Designing a minibinder against a Brevundimonas nucleotidyl transferase domain protein

How can a small helical protein cover a greasy surface that has charges scattered around it? Burying nonpolar side chains is favorable, but a charged group stripped of water needs a new partner. This site, on a polymerase nucleotidyl transferase domain-containing protein from Brevundimonas, presents both kinds of chemistry. All structures and binding effects described here are computed predictions, and none is measured.

Target sequence: MDRPQTLLDQALAAVREERPTARALGVELIGIVGSVARGEARADSDVDIVYDVVGRPTLFDLGAIVVELEDRLGRPVDLIGREAMKPDRWAYMGRDLVVA

Starting binder, 88 residues: NIIIEILRKFLIYSRKEVAKAIIILIILIEILEKRGDEESKKIVKMLKRLLRIAKKLLEQFEENEENEEEEEDEDEEEFRRLRRRRRQ

Modelled complex:
């Protein structure tokens, strides 16, 4: 049996699996940032997932995406809008980005 | 469900819409928590998750506006000097 995947591996898989559904709602899931991407996640860490807006998603649409991602991962998920960040902020936060 | 239909109106690209959604979510949660039946508890769980999402979105808008305002204040002052002739 292969070793269990890391939380980062699990998060990348969850993003890839959810991507078509999210895209149909106008959300393009990009990848993972934060402590999970750095390999520093604790037992209570959220999974920080970056997205772009490619349509007209509503708050309810984001909620549905979060629920599905949390169900896959068994822990809280935060969605982070890449386009809402200034370039300097994104340069800092995105340095950890692991693209799914 | 009327609650879901109300929530489907709030687009995530507008700070004003997200701020309205937060207010409505807080009110709905309070009303439904007072009812306390099992159906209301399920709805409250969903609403609290949406409230967390909306608060995170609002934080992102506020952070960007603070930075933009600092940079735009200098550019906006110059832009206003150039534009005032067009309005007058």
């Amino acid at each position: 049996m292969d070793r269990p995947q890391t939380l980062l591996d699990q998060a990348l898989a969850a993003v890839r699996e959810e991507r078509p559904t999210a895209r149909a709602l106008g959300v393009e899931l990009i990848g993972i940032v934060g402590s999970v991407a750095r390999g520093e996640a604790r037992a209570d860490s959220d999974v920080d997932i970056v997205y772009d807006v490619v349509g007209r998603p509503t708050l309810f649409d984001l909620g549905a995406i979060v629920v599905e991602l949390e169900d896959r991962l068994g822990r809280p998920v935060d969605l982070i809008g890449r386009e809402a960040m200034k370039p300097d902020r994104w340069a800092y936060m995105g340095r950890d980005l692991v693209v799914a | 469900n009327i609650i879901i239909e109300i929530l489907r109106k709030f687009l995530i690209y507008s700070r004003k819409e997200v701020a309205k959604a937060i207010i409505i979510l807080i009110i709905l949660i309070e009303i439904l928590e007072k009812r306390g039946d099992e159906e209301s508890k399920k709805i409250v769980k969903m609403l609290k998750r949406l409230l967390r999402i909306a608060k995170k979105l609002l934080e992102q808008f506020e952070e960007n506006e603070e930075n933009e305002e600092e940079e735009e204040d200098e550019d906006e002052e110059e832009f206003r000097r150039l534009r005032r002739r067009r309005r007058q």

One target helix displays L59, F60, L62, V66 and V67 alongside acidic D61, E70 and D71, and a nearby strand carries D78. The binder meets this surface with its first helix, the following loop and its long third helix. Below, target residues are always marked as such, and all others are the binder's. Each mutant is built on the running best and compared with it.

1. With L7I, A21Q and M46I, the mutant is predicted to bind better and becomes the running best. I7 rests against target F60, which leucine only grazed, while I46 loosens methionine's contact with that ring. Q21, like alanine, just brushes target L59. Nearby, F10 gains contact with target L59. Closer nonpolar packing from the first helix may help, but no mutation is tested alone.

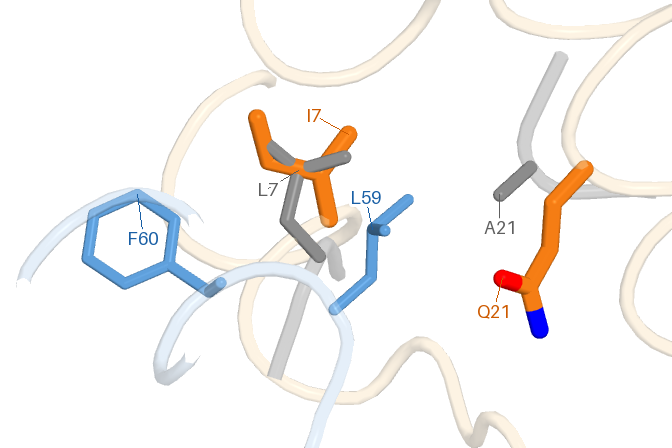
L7I and A21Q near target L59 and F60, with old side chains gray, new ones orange and target residues blue. Throughout, dashed lines are the polar contacts of just the one model drawn; the discussion ignores those that don't recur across predictions.

2. L25F, L57G and F61K send computed binding sharply down, and the model cannot place the binder reliably. L25 and L57 made only light contacts, while F61 lay against target A84. Glycine tends to destabilize helices and phenylalanine needs extra room, so the fold itself may suffer.

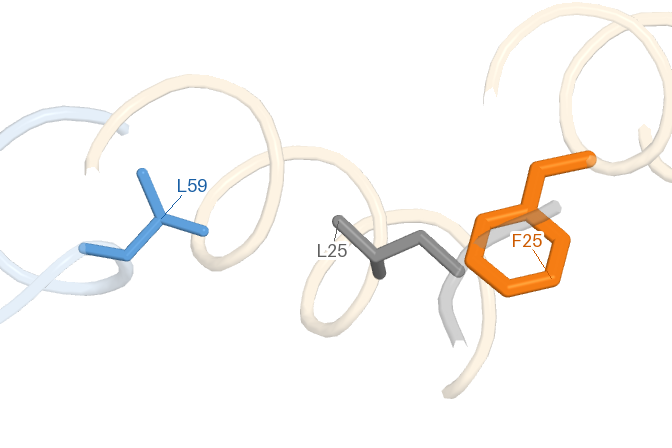
L25F near target L59, with the mutant laid onto the earlier design's pose.

3. The F10H and L50E mutant is expected to be a weaker binder, and its position on the target is uncertain. F10 touched target L59 and hydrogen-bonded to it backbone to backbone, while L50 covered target L59 and F60. Burying a carboxylate there would probably be costly, though F10H may contribute.

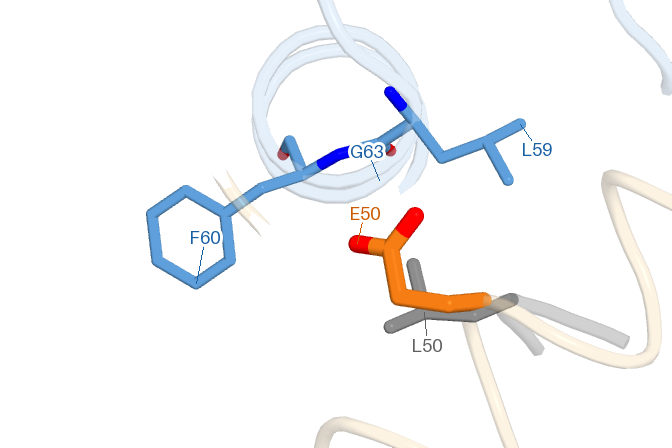
L50E beside target L59, F60 and G63.

4. R49H alone raises computed binding and is carried forward. Arginine touched target V67 and formed a salt bridge with target E70. Histidine gives up that bridge, but lies against target G63, V66 and V67 and hydrogen-bonds to the backbone of target G63. Glycine leaves a hollow on a helix surface, which a compact polar ring plausibly fills better than a long, flexible chain.

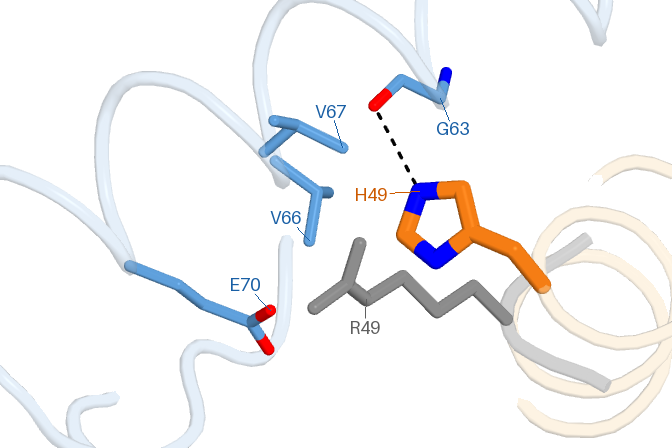
R49H among target G63, V66, V67 and E70.

5. Combining L11F, L50K and E63M gives a mutant predicted to bind far worse, with no dependable placement. L11 and E63 only skimmed the target, whereas L50 sat on target L59 and F60. Both charges have now fared poorly at position 50, suggesting a burial penalty, although each came with other mutations.

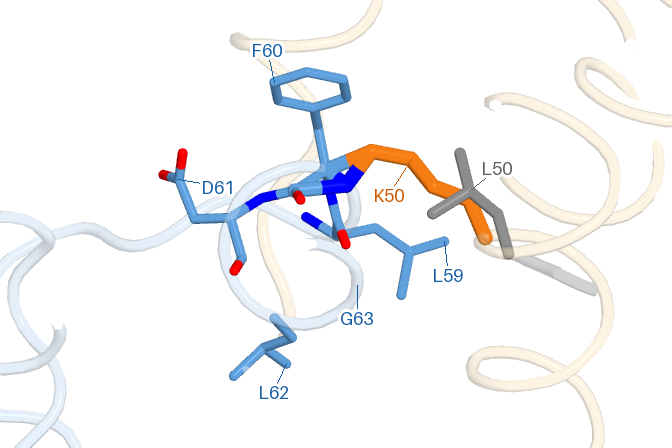
L50K beside target L59, F60, D61, L62 and G63.

6. Computed binding drops steeply with F10Y, L50T and I53T, and again no trustworthy complex emerges. All three original residues touched target L59, and I53 also reached target L62, G63 and V66. Adding hydroxyl groups at all of them may make this face too polar for the patch it covers.

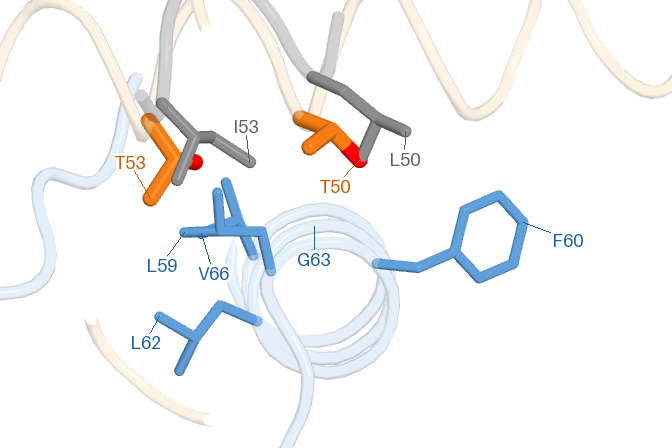
I53T and L50T against target L59, F60, L62, G63 and V66.

7. K20S with L50T is expected to make a stronger binder, and both are kept. Position 20 has no lasting target contact before or after. T50 retains leucine's contacts with target L59 and F60 and adds a hydrogen bond to the backbone of target L59. Meanwhile L11 takes over F10's backbone bond, and R8 pairs with target D61. Threonine is evidently acceptable here, so mutant 6 probably suffered from its other mutations or their combination.

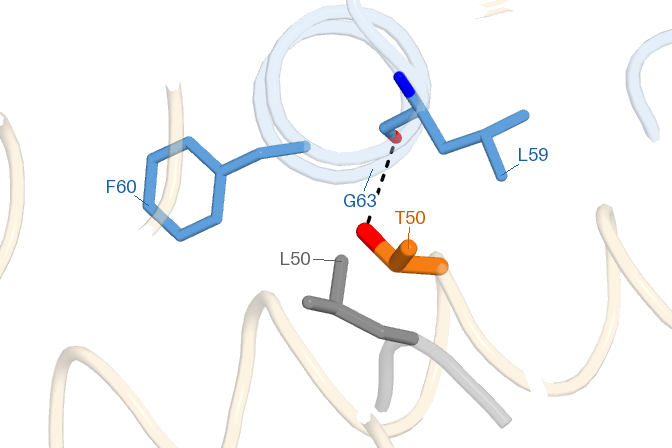
L50T beside target L59, F60 and G63.

8. The mutant carrying L47E and Q60R is predicted to bind much worse. E47 still touches target F60, placing a charge against the ring, while R60 trades glutamine's contact with target A84 for glancing ones. The binder shifts, pulling I4 and I7 off target F60 and breaking R8's salt bridge. Disturbed packing around that ring is a likely cause.

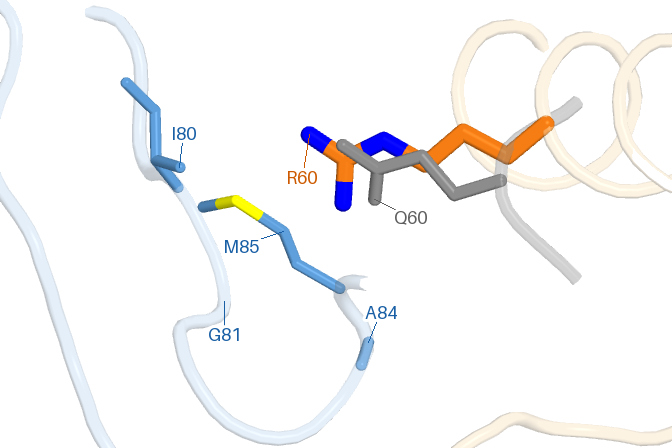
Q60R near target I80, G81, A84 and M85.

9. R52Y and I53Y lower computed binding greatly. Y52 loses arginine's salt bridge with target D78 and its hydrogen bond to the backbone of target V77. Y53 leaves target L62 for target V66 and hydrogen-bonds to target D78 and L79. The binder moves, and L11's backbone bond breaks. Tyrosine may be too large at position 53, whatever bonds it adds.

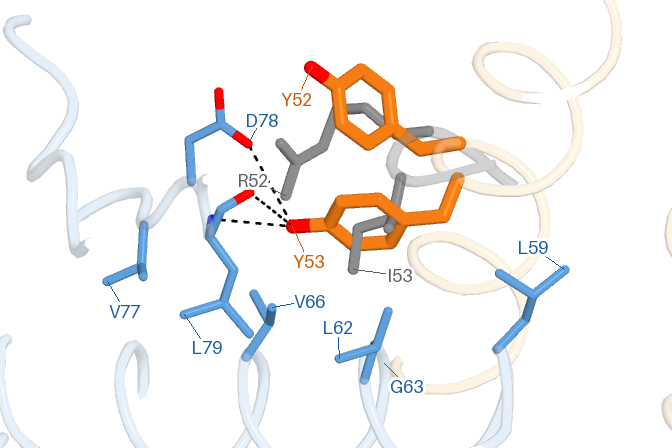
I53Y and R52Y with target L59, L62, G63, V66, V77, D78 and L79.

10. With I46A and R52K, the design is expected to be a far weaker binder. I46 has by now settled across target F60, G63, A64 and V67, and alanine reaches only the first of these. K52 keeps the salt bridge with target D78 but loses the backbone bond. The lost nonpolar coverage seems the likelier cause.

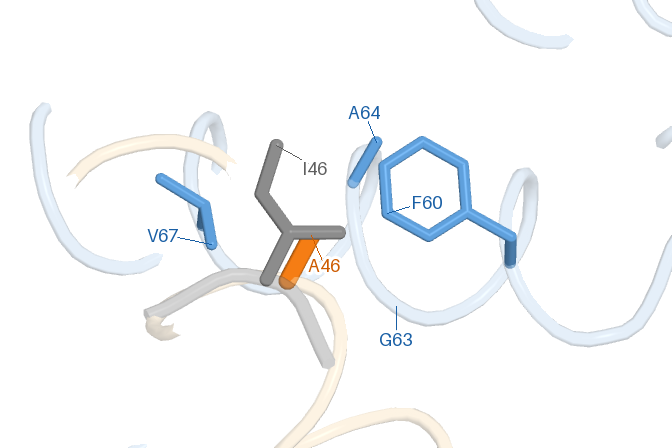
I46A facing target F60, G63, A64 and V67.

11. L11F and R80E are predicted to improve binding, giving a new running best. F11 keeps the backbone bond with target L59 but loses leucine's contact with target F60, and position 80 stays clear of the target. R8 gains a hydrogen bond to target T58 and closer contact with target D61, so the benefit may be indirect. L11F alone is therefore unlikely to explain mutant 5.

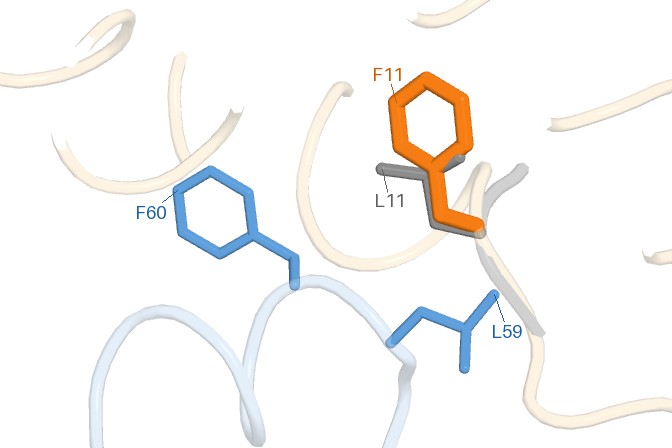
L11F beside target L59 and F60.

12. E63R and N64Y leave computed binding about the same and are not kept. R63 leaves target K86 and approaches the like charge of target R89. Y64 swaps a hydrogen bond to the backbone of target A84 for contact with target K86. This edge may be tolerant, or the effects may cancel.

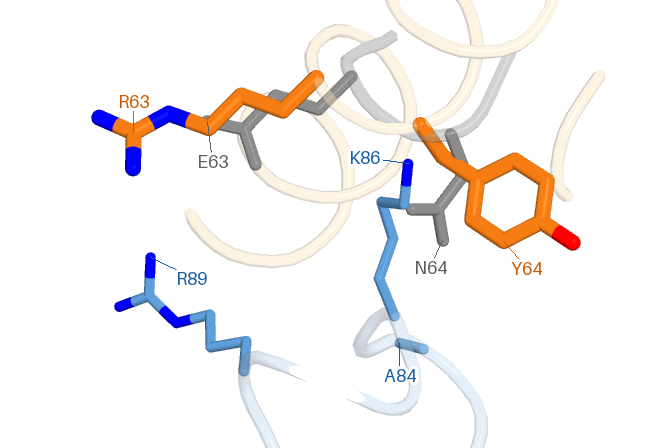
N64Y and E63R near target A84, K86 and R89.

13. The I46P and H49F mutant is predicted to bind far worse. Proline, like alanine earlier, retains only the contact with target F60, and it can also distort a helix. F49 still covers target G63 but cannot make the hydrogen bond that histidine now forms with target E70. Either loss could matter.

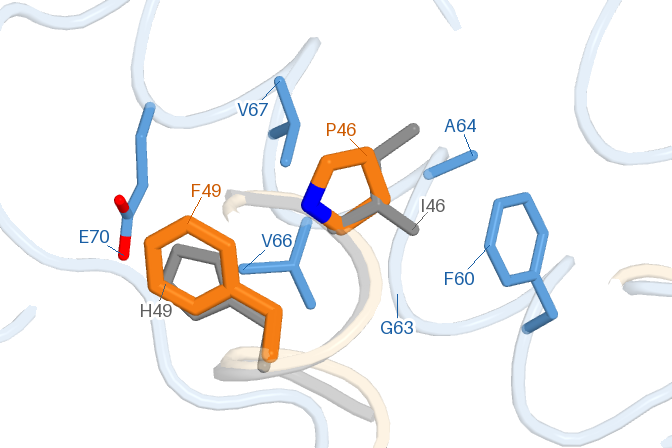
H49F and I46P along target F60, G63, A64, V66, V67 and E70.

14. R52Q by itself makes little difference to computed binding, and arginine stays. Glutamine loses both the salt bridge with target D78 and the bond to target V77, while E63 pairs with target R89 elsewhere. Exposed salt bridges often contribute little because water competes for them. This points toward I53Y and I46A as the main problems in mutants 9 and 10.

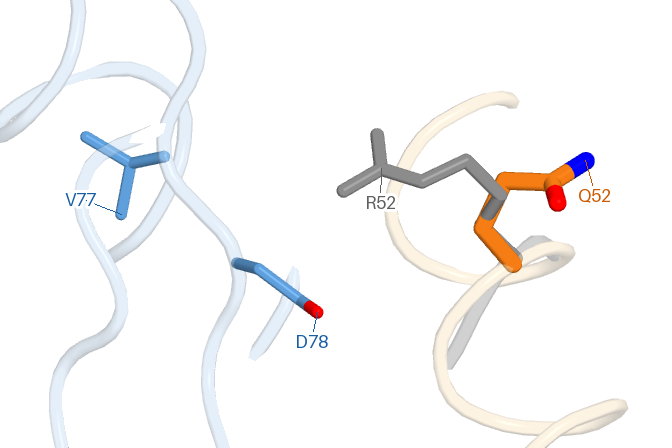
R52Q near target V77 and D78.

15. Computed binding goes down with I12A, S14I and K42R. A12 loses a light contact with target L59, I14 makes no stable contact, and R42 gains salt bridges with target E68 and D71. However, F11's backbone bond disappears, Y13 leaves target V53, and R15 approaches positively charged target R56. A rearranged loop may outweigh the new bridges.

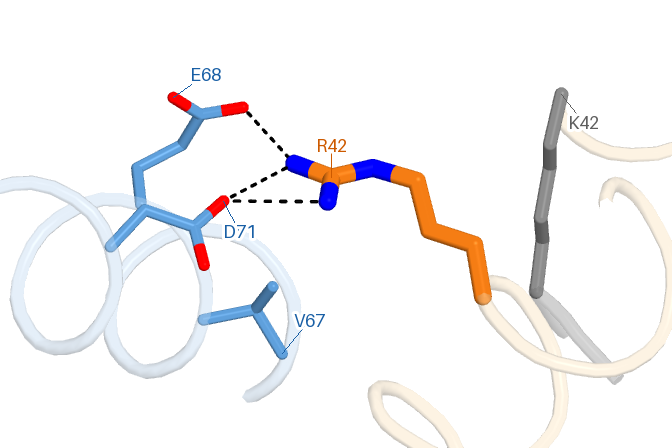
K42R near target V67, E68 and D71.

16. R8M, on its own, is expected to give a weaker binder. Arginine lay against target F60 and D61, formed a salt bridge with the latter and hydrogen-bonded to target T58. Methionine merely grazes target T58. Unlike R52, this arginine appears important, perhaps because it combines packing with polar bonds beside the nonpolar patch.

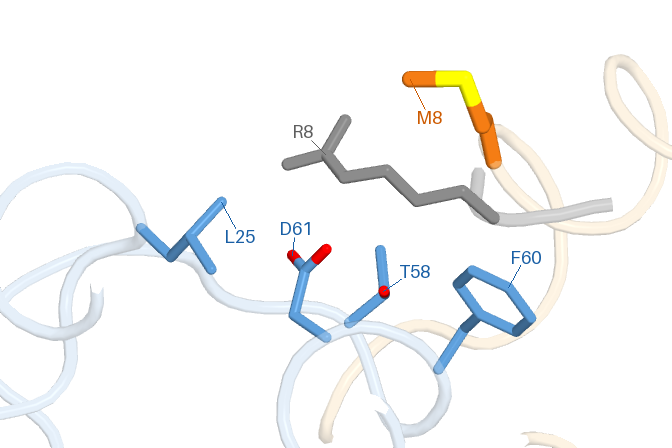
R8M with target L25, T58, F60 and D61.

17. After K42R, L58V and E77K, computed binding is essentially unchanged, and the running best stands. None of these positions holds a target contact before or after. R42's salt bridges from mutant 15 do not recur, so they seem an unreliable feature.

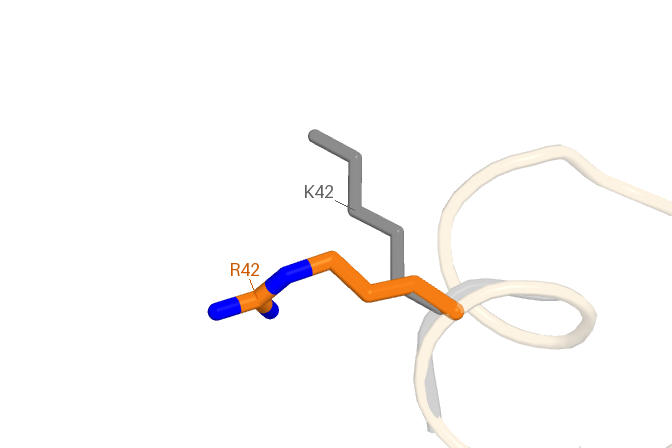
K42R, with no target residue close enough to be drawn.

18. The K45R, I53V and R83K mutant is predicted to bind better and is adopted. R45 preserves lysine's contacts with target V67 and D71, V53 still touches target L62, and position 83 remains out of contact. The gains are nearby: H49 settles against target V67 and E70, and R52 also pairs with target E70, although T50 loses its hydrogen bond. The smaller valine may let the helix seat differently.

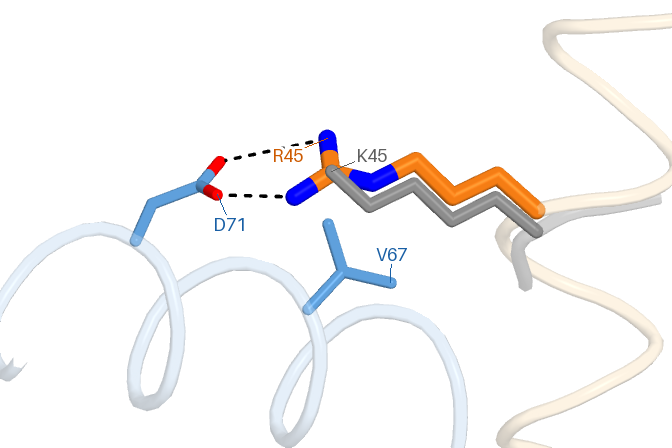
K45R beside target V67 and D71.

19. V53I, D73K and F79A yield a mutant expected to be a weaker binder. I53 still touches target L62, and the other two positions make no stable contact. T50 regains its hydrogen bond, but the latest gains at H49 and R52 vanish. This reversal supports valine at position 53, though the distant mutations could also act through the fold.

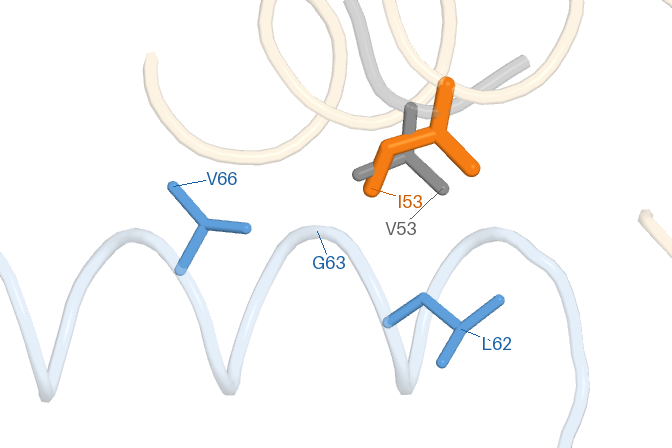
V53I near target L62, G63 and V66.

The best design overall is mutant 18, which is predicted to bind far better than the start and has a confidently modelled interface. It carries L7I, L11F, K20S, A21Q, K45R, M46I, R49H, L50T, I53V, R80E and R83K.

Final sequence: NIIIEIIRKFFIYSRKEVASQIIILIILIEILEKRGDEESKKIVRILKHTLRVAKKLLEQFEENEENEEEEEDEDEEEFERLKRRRRQ

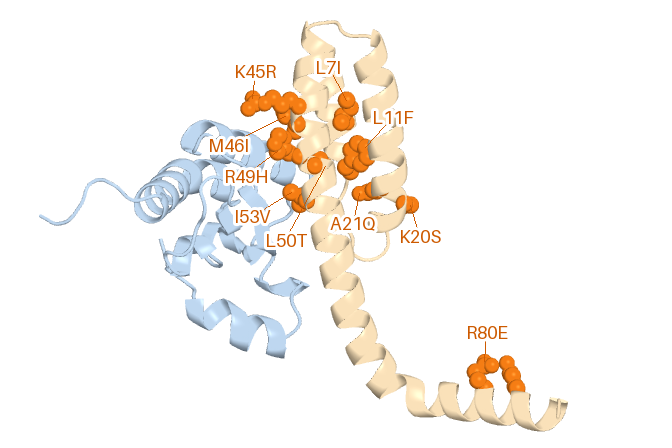
The final complex, with the target pale blue, the binder pale orange and side chains that differ from the start as orange spheres.

The predictions favor close, uncharged coverage of target L59, F60 and L62. That means aliphatic side chains at binder positions 4, 7, 46 and 47, threonine at 50, and a small nonpolar residue such as valine at 53. They also favor a loop that keeps F11's backbone bonded to target L59 and Y13 against target V53 and L62.

The clearest evidence, from single mutations, supports histidine at 49, over target G63, and arginine at 8, beside target D61. R45 and R52 complement the acidic rim, although R52 appears replaceable, as do positions 63 and 64. Combined mutations give less certain warnings: avoid charge at 47 or 50, alanine or proline at 46, tyrosine or threonine at 53, and glycine within the third helix. Extra polar bonds are not predicted to help when they come at the expense of the central fit.